# Side-chain substitutions in a nanobody against a plasmid stabilization protein

Target, a plasmid stabilization protein from Actinomycetes: MAERSRHPKKDVERALSRAEANQLKVEQNTNRGHKWGDVGCQDTDHAKKSVWSTPRNPGNHAKDLDKYTDGHKDHGR

Starting nanobody, numbered sequentially rather than by an antibody scheme: QVQLVETGGGLVQAGGSLRLSCAASGSISSLNFMGWFRQAPGKEREFVATIRVRDDEPYYADSVKGRFTISRDNGKNMVYLQMHSLKPEDTAIYYCAAWSFTSGRGGRLNTYWGQGTQVTVSS

Modelled complex:
Amino acid sequence: MAERSRHPKKDVERALSRAEANQLKVEQNTNRGHKWGDVGCQDTDHAKKSVWSTPRNPGNHAKDLDKYTDGHKDHGR
Amino acid sequence: QVQLVETGGGLVQAGGSLRLSCAASGSISSLNFMGWFRQAPGKEREFVATIRVRDDEPYYADSVKGRFTISRDNGKNMVYLQMHSLKPEDTAIYYCAAWSFTSGRGGRLNTYWGQGTQVTVSS
Repeated sequence: MAERSRHPKKDVERALSRAEANQLKVEQNTNRGHKWGDVGCQDTDHAKKSVWSTPRNPGNHAKDLDKYTDGHKDHGR
Repeated sequence: QVQLVETGGGLVQAGGSLRLSCAASGSISSLNFMGWFRQAPGKEREFVATIRVRDDEPYYADSVKGRFTISRDNGKNMVYLQMHSLKPEDTAIYYCAAWSFTSGRGGRLNTYWGQGTQVTVSS
């Protein structure tokens, strides 16, 4: 059961799915044009990572999201 | 409510193979991911492999890529972890896990854990 829309950029969507596969939360914002949503660590004290609707370089944005995931993926206890 | 039961653990020589199985029961239609985590003595529990329920897309920790394969039995509430080329550092209790994200825009994470099965790889 899908809780969020698919991101329109394939590279970004892949990174968001990877984050969810590592138990990170992907939250889509309501109708704000520039920001699509956030990726968050299970530890709520940790900063979230912004996800942009139309990043200048979707591939680099996806790499930045992957880096966030790798830094936070084992923080769920 | 979801219940997970692991089987298939055991003792194996380095270089050997094992297949772990996880049977899921209960309210499983809402699950988004299933997978395996492991915890070695004195260490934190770590991600091993997960599979996305909707399309069976697999995800692996770097330390197991190429050696472990996660799969599901379609229509059977089973998840498998096939382990090859086992190393002593793979020794751990392996936990089956499953999780869902509640309604809304990604919502709350709900995680379920099995009781664990021991894998011991002797040098």

Every structure and binding outcome described here was computed, not measured.

## 1. W99K, S103K and R105S

With the CDR3 edits W99K, S103K and R105S, predicted binding was much weaker than for the starting design. The binder's Trp99 had rested against target Ala21 and Gln23 and hydrogen-bonded to the backbone of target Glu20, whereas Ser103 and Arg105 had only grazed the target. The variant could not be placed reliably. Exchanging a broad ring for a flexible, charged lysine was a plausible cause, though not an isolated one.

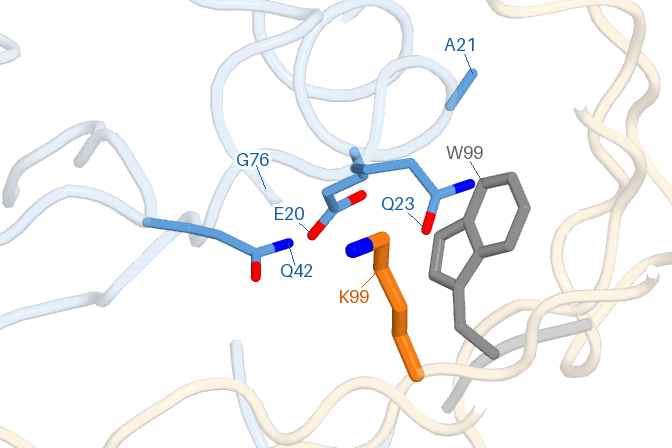
W99K near target Glu20, Ala21 and Gln23, with the old side chain in gray, the new one in orange and target residues in blue. Throughout, dashed lines are the polar contacts of just the one model drawn; a bond that most other predictions lack is treated as absent in the text.

## 2. F33V, W99Y and L109D

Combining F33V, W99Y and L109D also greatly weakened predicted binding and left the pose uncertain. In CDR1, Phe33 had covered Glu20 and Ala21 of the target helix, while Leu109 in CDR3 had lain against target Gln23 and Gln42. Valine has less reach than phenylalanine, and aspartate is costly to shield from water, so either could have mattered as much as the smaller, hydroxyl-bearing ring at 99.

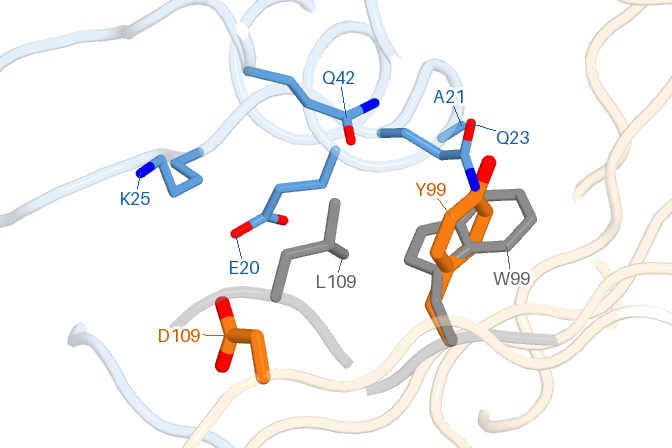
L109D and W99Y overlaid on the earlier pose, with target Glu20, Ala21, Gln23, Lys25 and Gln42.

## 3. L31I and L109R

Predicted binding was weaker after L31I and L109R, and no dependable complex emerged. The binder's Leu31 had made no consistent contact, which directed suspicion toward position 109. There, a long, charged arginine may have fitted poorly where leucine had met target Gln23 and Gln42.

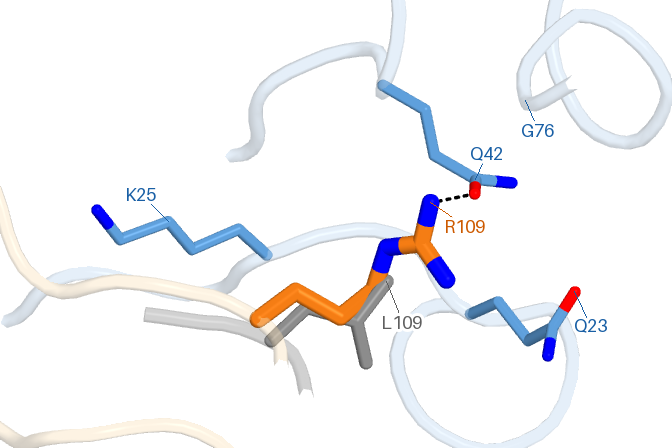
L109R beside target Gln23, Lys25 and Gln42.

## 4. R52Y, S103D and L109M

The variant carrying R52Y, S103D and L109M showed much weaker predicted binding, with no trustworthy pose. It removed the CDR2 arginine that had hydrogen-bonded to target Ser17 and put an acidic group at 103, close to target Glu3. Methionine preserved the nonpolar character of position 109, but its effect could not be separated from the others.

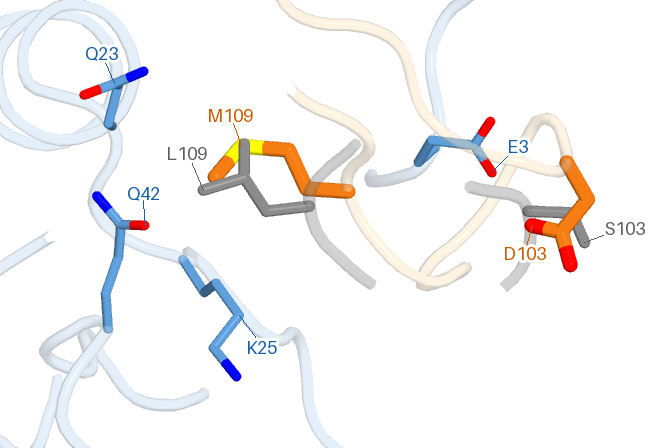
L109M and S103D overlaid on the earlier pose, with target Glu3, Gln23, Lys25 and Gln42.

## 5. R52L and L109R

R52L together with L109R made predicted binding much weaker, again without a settled pose. A leucine side chain cannot reproduce the hydrogen bond from the binder's Arg52 to target Ser17. The decline exceeded that of variant 3, which shared L109R, suggesting that losing Arg52 carried a cost of its own.

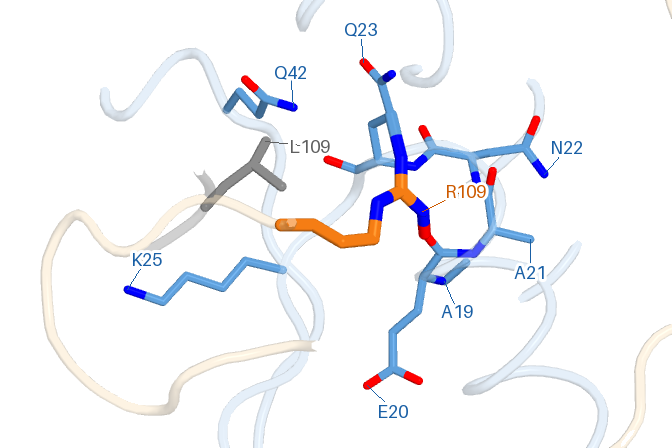
L109R with target residues including Gln23, Lys25 and Gln42.

## 6. F33I and S103L

A large fall in predicted binding followed F33I and S103L, and the binder's placement was unresolved. Ser103 had lain at the margin of the interface, while Phe33 had directly covered target Glu20 and Ala21. Isoleucine is hydrophobic but branched, and may have been a poor substitute for a flat ring against this helix.

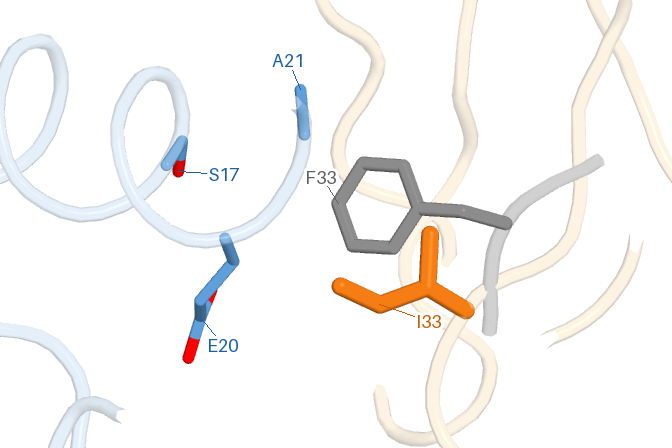
F33I beside target Ser17, Glu20 and Ala21.

## 7. N32Y and W99L

For N32Y with W99L, predicted binding was much weaker and no reliable pose was found. The binder's Asn32 had lacked a persistent target contact. Leucine at 99 offered neither a ring to lay against target Ala21 and Gln23 nor a donor for the target Glu20 backbone, although the bulky new Tyr32 might also have disturbed CDR1.

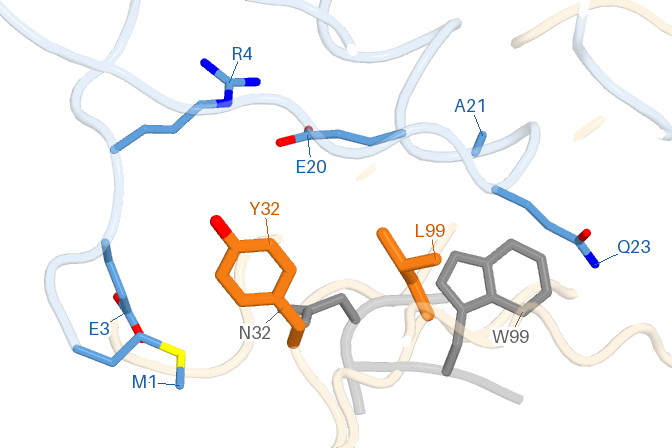
W99L and N32Y with target residues including Glu20, Ala21 and Gln23.

## 8. R54N and L109T

R54N and L109T left predicted binding essentially unchanged. Asn54 removed a positive charge from the vicinity of target Arg6 but formed no lasting contact. Thr109 stayed against target Gln23 and hydrogen-bonded to its backbone, while losing touch with target Gln42.

The CDR3 backbone gained hydrogen bonds to target Lys25 and Glu27, but framework Phe47 lost its backbone bond to target Asp74. Gains and losses may have cancelled, and the starting sequence remained the best design so far.

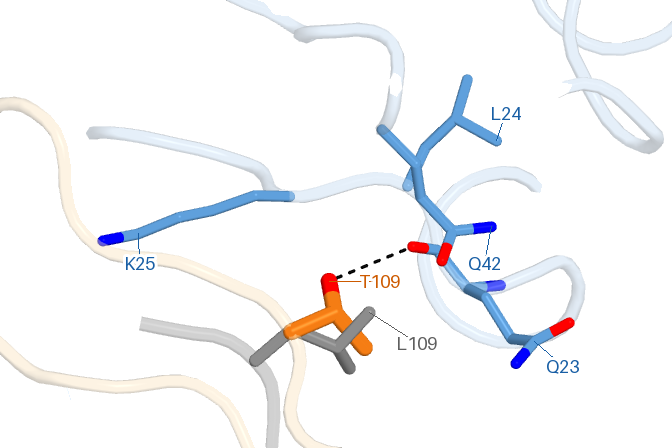
L109T among target Gln23, Leu24, Lys25 and Gln42.

## 9. T102S, G107R and L109I

With T102S, G107R and L109I, predicted binding became much stronger. Gly107 had only brushed target Lys25, but Arg107 extended along target Gly40, Cys41, Thr44 and Lys48 and hydrogen-bonded to the backbone of target Cys41, Asp43 and His46. Arginine suits such a loop because its long stem provides contact surface and its tip can donate to backbone carbonyls.

Ile109 kept leucine's contacts and added target Lys25, while Ser102, like the threonine before it, made no stable contact. The binder's Phe101 lost contact with target Leu24. The backbones of binder Gly104 and Gly106 bonded to target Lys25 and Glu27, respectively, but these bonds had appeared in variant 8 without net benefit. Arg107 was therefore the likeliest contributor, though it was not tested alone. All three edits were carried forward in the best design so far.

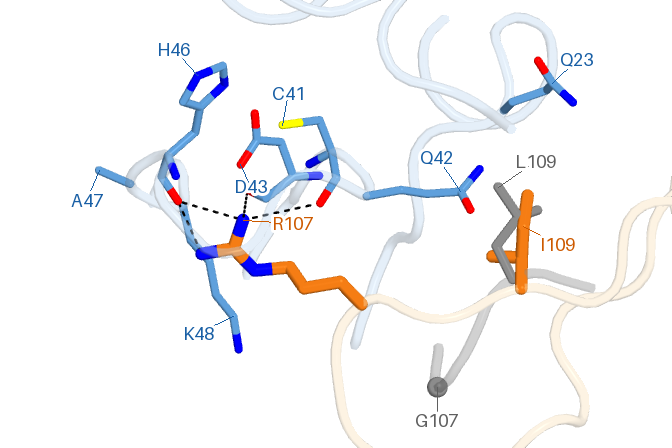
G107R and L109I, with the earlier binder overlaid on the variant's pose, near target Gln23, Cys41, Gln42, Asp43 and His46.

## 10. F33N and T111V

Relative to variant 9, F33N and T111V gave much weaker predicted binding and an indeterminate pose. A small polar amide replaced the ring that had covered target Glu20 and Ala21. The binder's Thr111 had only skimmed target Gln23 and Gln42, so the loss of Phe33 seemed the more probable explanation.

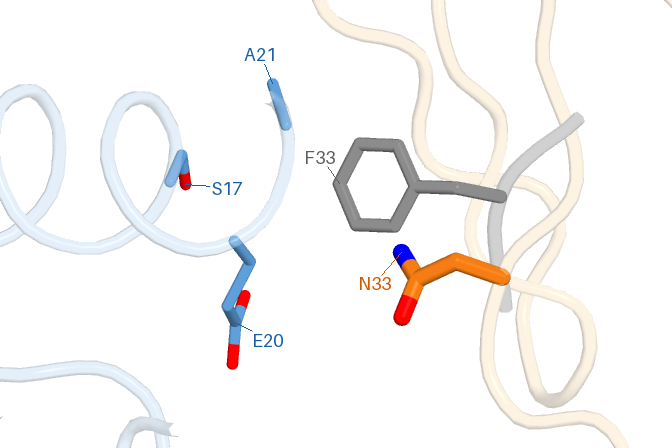
F33N beside target Ser17, Glu20 and Ala21.

## 11. S30T and F33L

The conservative pair S30T and F33L left predicted binding much weaker. Position 30 gave up only a marginal contact with target Met1, while Leu33 retained target Glu20 but no longer reached Ala21.

The binder's Phe47 and Thr50 came to rest against target Ala21, but Thr50 lost its hydrogen bond to that residue's backbone and framework Phe37 left target Gln23. Binder Arg52 lost its bond to target Ser17 and lay near the similarly charged target Arg4. These shifts suggested that the Phe33 ring helped position the surrounding interface.

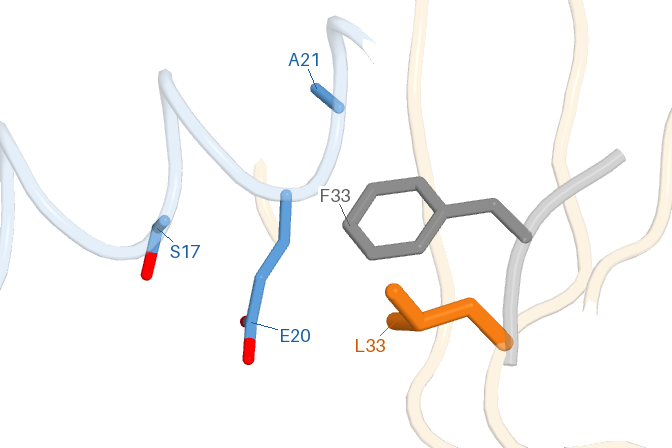
F33L beside target Ser17, Glu20 and Ala21.

## 12. T50I, R52N and S102L

Predicted binding dropped sharply with T50I, R52N and S102L, and the complex could not be modelled with confidence. Isoleucine lacks the hydroxyl through which Thr50 had bonded to the backbone of target Ala21, and asparagine was probably too short to reach target Ser17 as Arg52 had. Both CDR2 hydrogen bonds to the helix were thus put at risk, whereas Ser102 had had no regular partner.

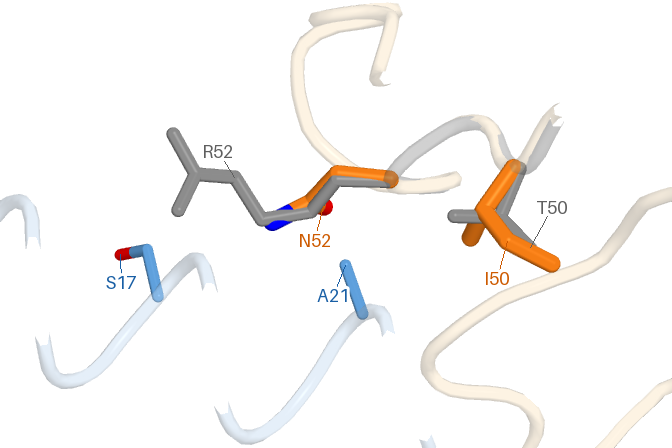
T50I and R52N overlaid on the earlier pose, with target Ser17 and Ala21.

## 13. Y59N, G106E and I109T

Y59N, G106E and I109T together produced much weaker predicted binding. Tyr59 in CDR2 had spanned target Ser17, Arg18 and Ala21, but asparagine merely grazed Ser17. The binder's Phe33 and Thr50 also lost their respective contact and hydrogen bond with target Ala21. Glu106 kept the backbone bond to target Lys25 but not that to Glu27, perhaps through charge repulsion or reduced loop flexibility.

Thr109 lost contact with target Lys25 but formed hydrogen bonds with target Gln23 and Gln42. Since threonine had been accommodated there in variant 8, the other edits were the likelier liabilities.

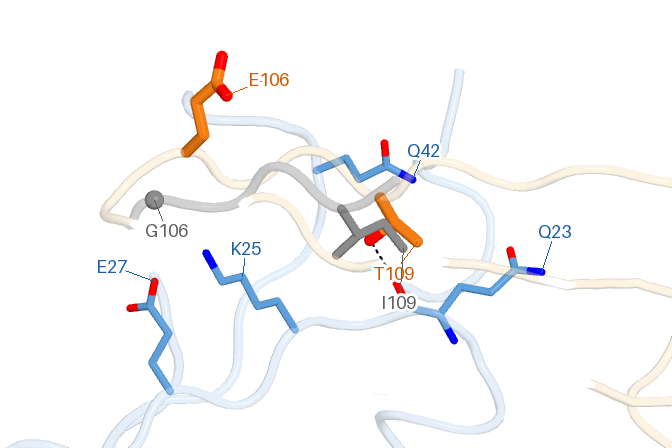
I109T and G106E with target Gln23, Lys25, Glu27 and Gln42.

## 14. R52F, F101T and R105Q

After R52F, F101T and R105Q, predicted binding was much weaker. Phe52 could not hydrogen-bond to target Ser17, and neither it nor Gln105 held a consistent contact. Thr101 stayed against target Glu20 but lost phenylalanine's contact with target Lys25.

The binder's Gly104 and Gly106 lost backbone bonds to target Lys25 and Glu27, although Ser103 and Ile109 gained bonds to target Lys25 and Gln42. Either this CDR3 rearrangement or the loss of Arg52 could have accounted for the decline.

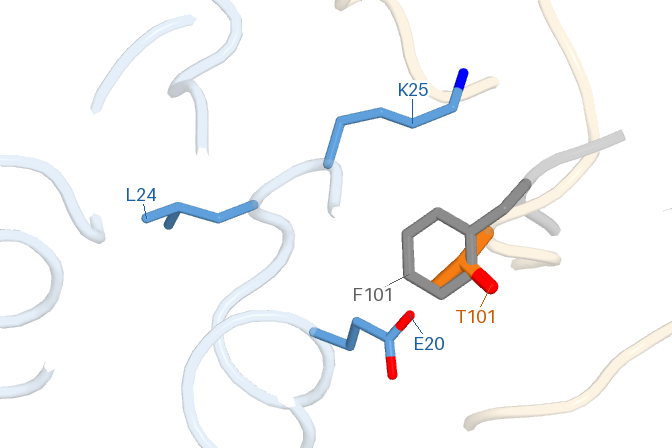
F101T near target Glu20, Leu24 and Lys25.

## 15. W99F and F101A

W99F with F101A strengthened predicted binding. Phe99 remained against target Gln23, giving up tryptophan's contact with target Ala21 and its hydrogen bond to target Glu20. Ala101 still touched Glu20 and, though it lost target Lys25, formed a backbone-to-backbone hydrogen bond with target Val26.

The binder's Ser102 now lay against target Arg4 and hydrogen-bonded to target Glu20, while the Ser103 backbone bonded to target Lys25. Smaller side chains may have let CDR3 settle closer to the target strand, and the Trp99 hydrogen bond was evidently dispensable in this setting. Both edits were retained in the best design so far.

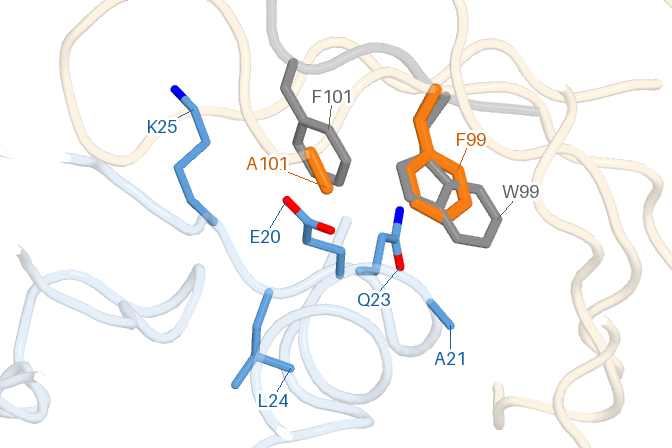
F101A and W99F with target Glu20, Ala21, Gln23, Leu24 and Lys25.

## 16. R54I and G106S

Against variant 15, R54I and G106S made predicted binding much weaker. Ile54 removed the positive charge near target Arg6 without gaining a contact. Ser106, like Glu106 earlier, kept the backbone bond to target Lys25 but lost that to Glu27. Hydrogen bonds from binder Ser102, Gly104 and Arg107 to target Glu20, Lys25 and Gln42, respectively, also disappeared. Because serine is uncharged, the shared loss suggested that the loop depended on glycine's backbone freedom, though Ile54 may have contributed.

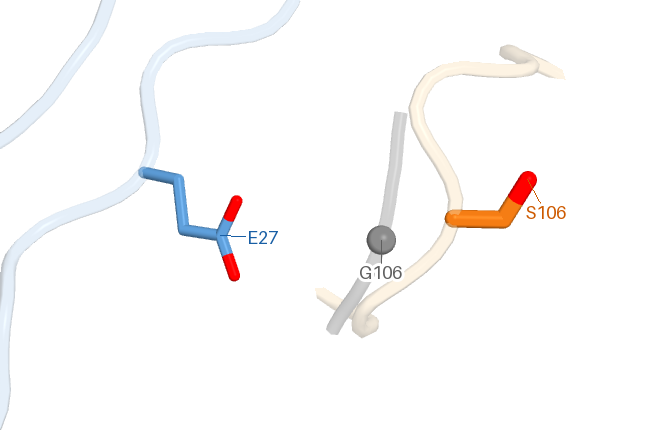
G106S near target Glu27.

## 17. A101Y and T111F

A101Y and T111F resulted in much weaker predicted binding, without a credible pose. Tyrosine restored bulk where Ala101 had bonded to the backbone of target Val26, and phenylalanine removed the hydroxyl with which Thr111 had by then hydrogen-bonded to target Gln23. Crowding at either site was possible, but remained an inference.

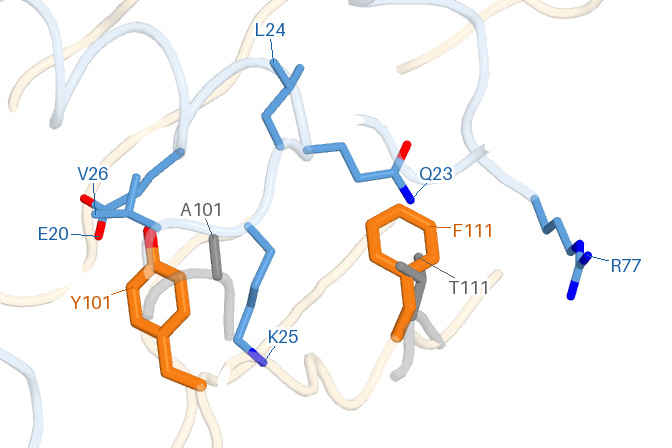
A101Y and T111F overlaid on the earlier pose, with target Glu20, Gln23, Lys25, Val26 and Arg77.

## The resulting design and the target's preferences

Variant 15 was the best design overall, differing from the start by W99F, F101A, T102S, G107R and L109I. Its predicted binding was much stronger than that of the starting design, and its interface was modelled with moderate confidence.

Final sequence: QVQLVETGGGLVQAGGSLRLSCAASGSISSLNFMGWFRQAPGKEREFVATIRVRDDEPYYADSVKGRFTISRDNGKNMVYLQMHSLKPEDTAIYYCAAFSASSGRGRRINTYWGQGTQVTVSS

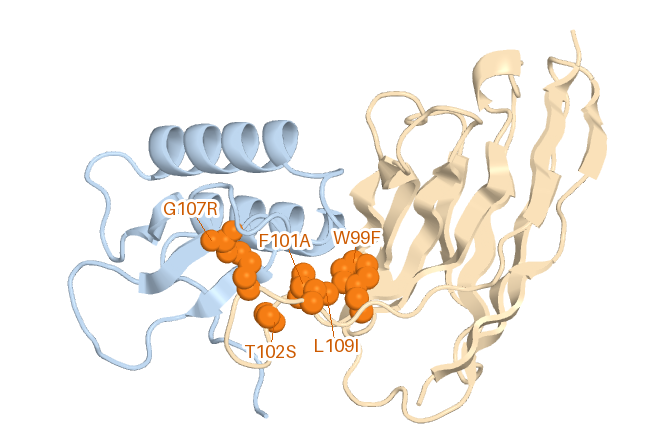
The final complex, with the target in pale blue, the binder in pale orange and side chains that differ from the start as orange spheres.

At the target helix from Ser17 to Ala21, the predictions favored aromatic rings at binder positions 33 and 59, together with hydrogen bonds from Thr50 and Arg52. Along target Lys25 to Glu27, they favored a CDR3 able to approach with its backbone, with Ala101, Ser102 and the flexible Gly106. Around target Gln23 and Gln42, they favored the binder's Phe99, a compact, uncharged residue such as Ile109, and the hydroxyl of Thr111. The target segment from Gly40 to Lys48 appeared to reward the reach and hydrogen-bond donors of binder Arg107.

The changes to avoid were replacements of Phe33, Arg52 or Gly106, charged residues at 109, nonaromatic residues at 99, and added bulk at 101 and 111 once CDR3 lay close to the strand. Each accompanied weaker predicted binding, but always alongside other edits, so the preferences that recurred across variants were the best supported.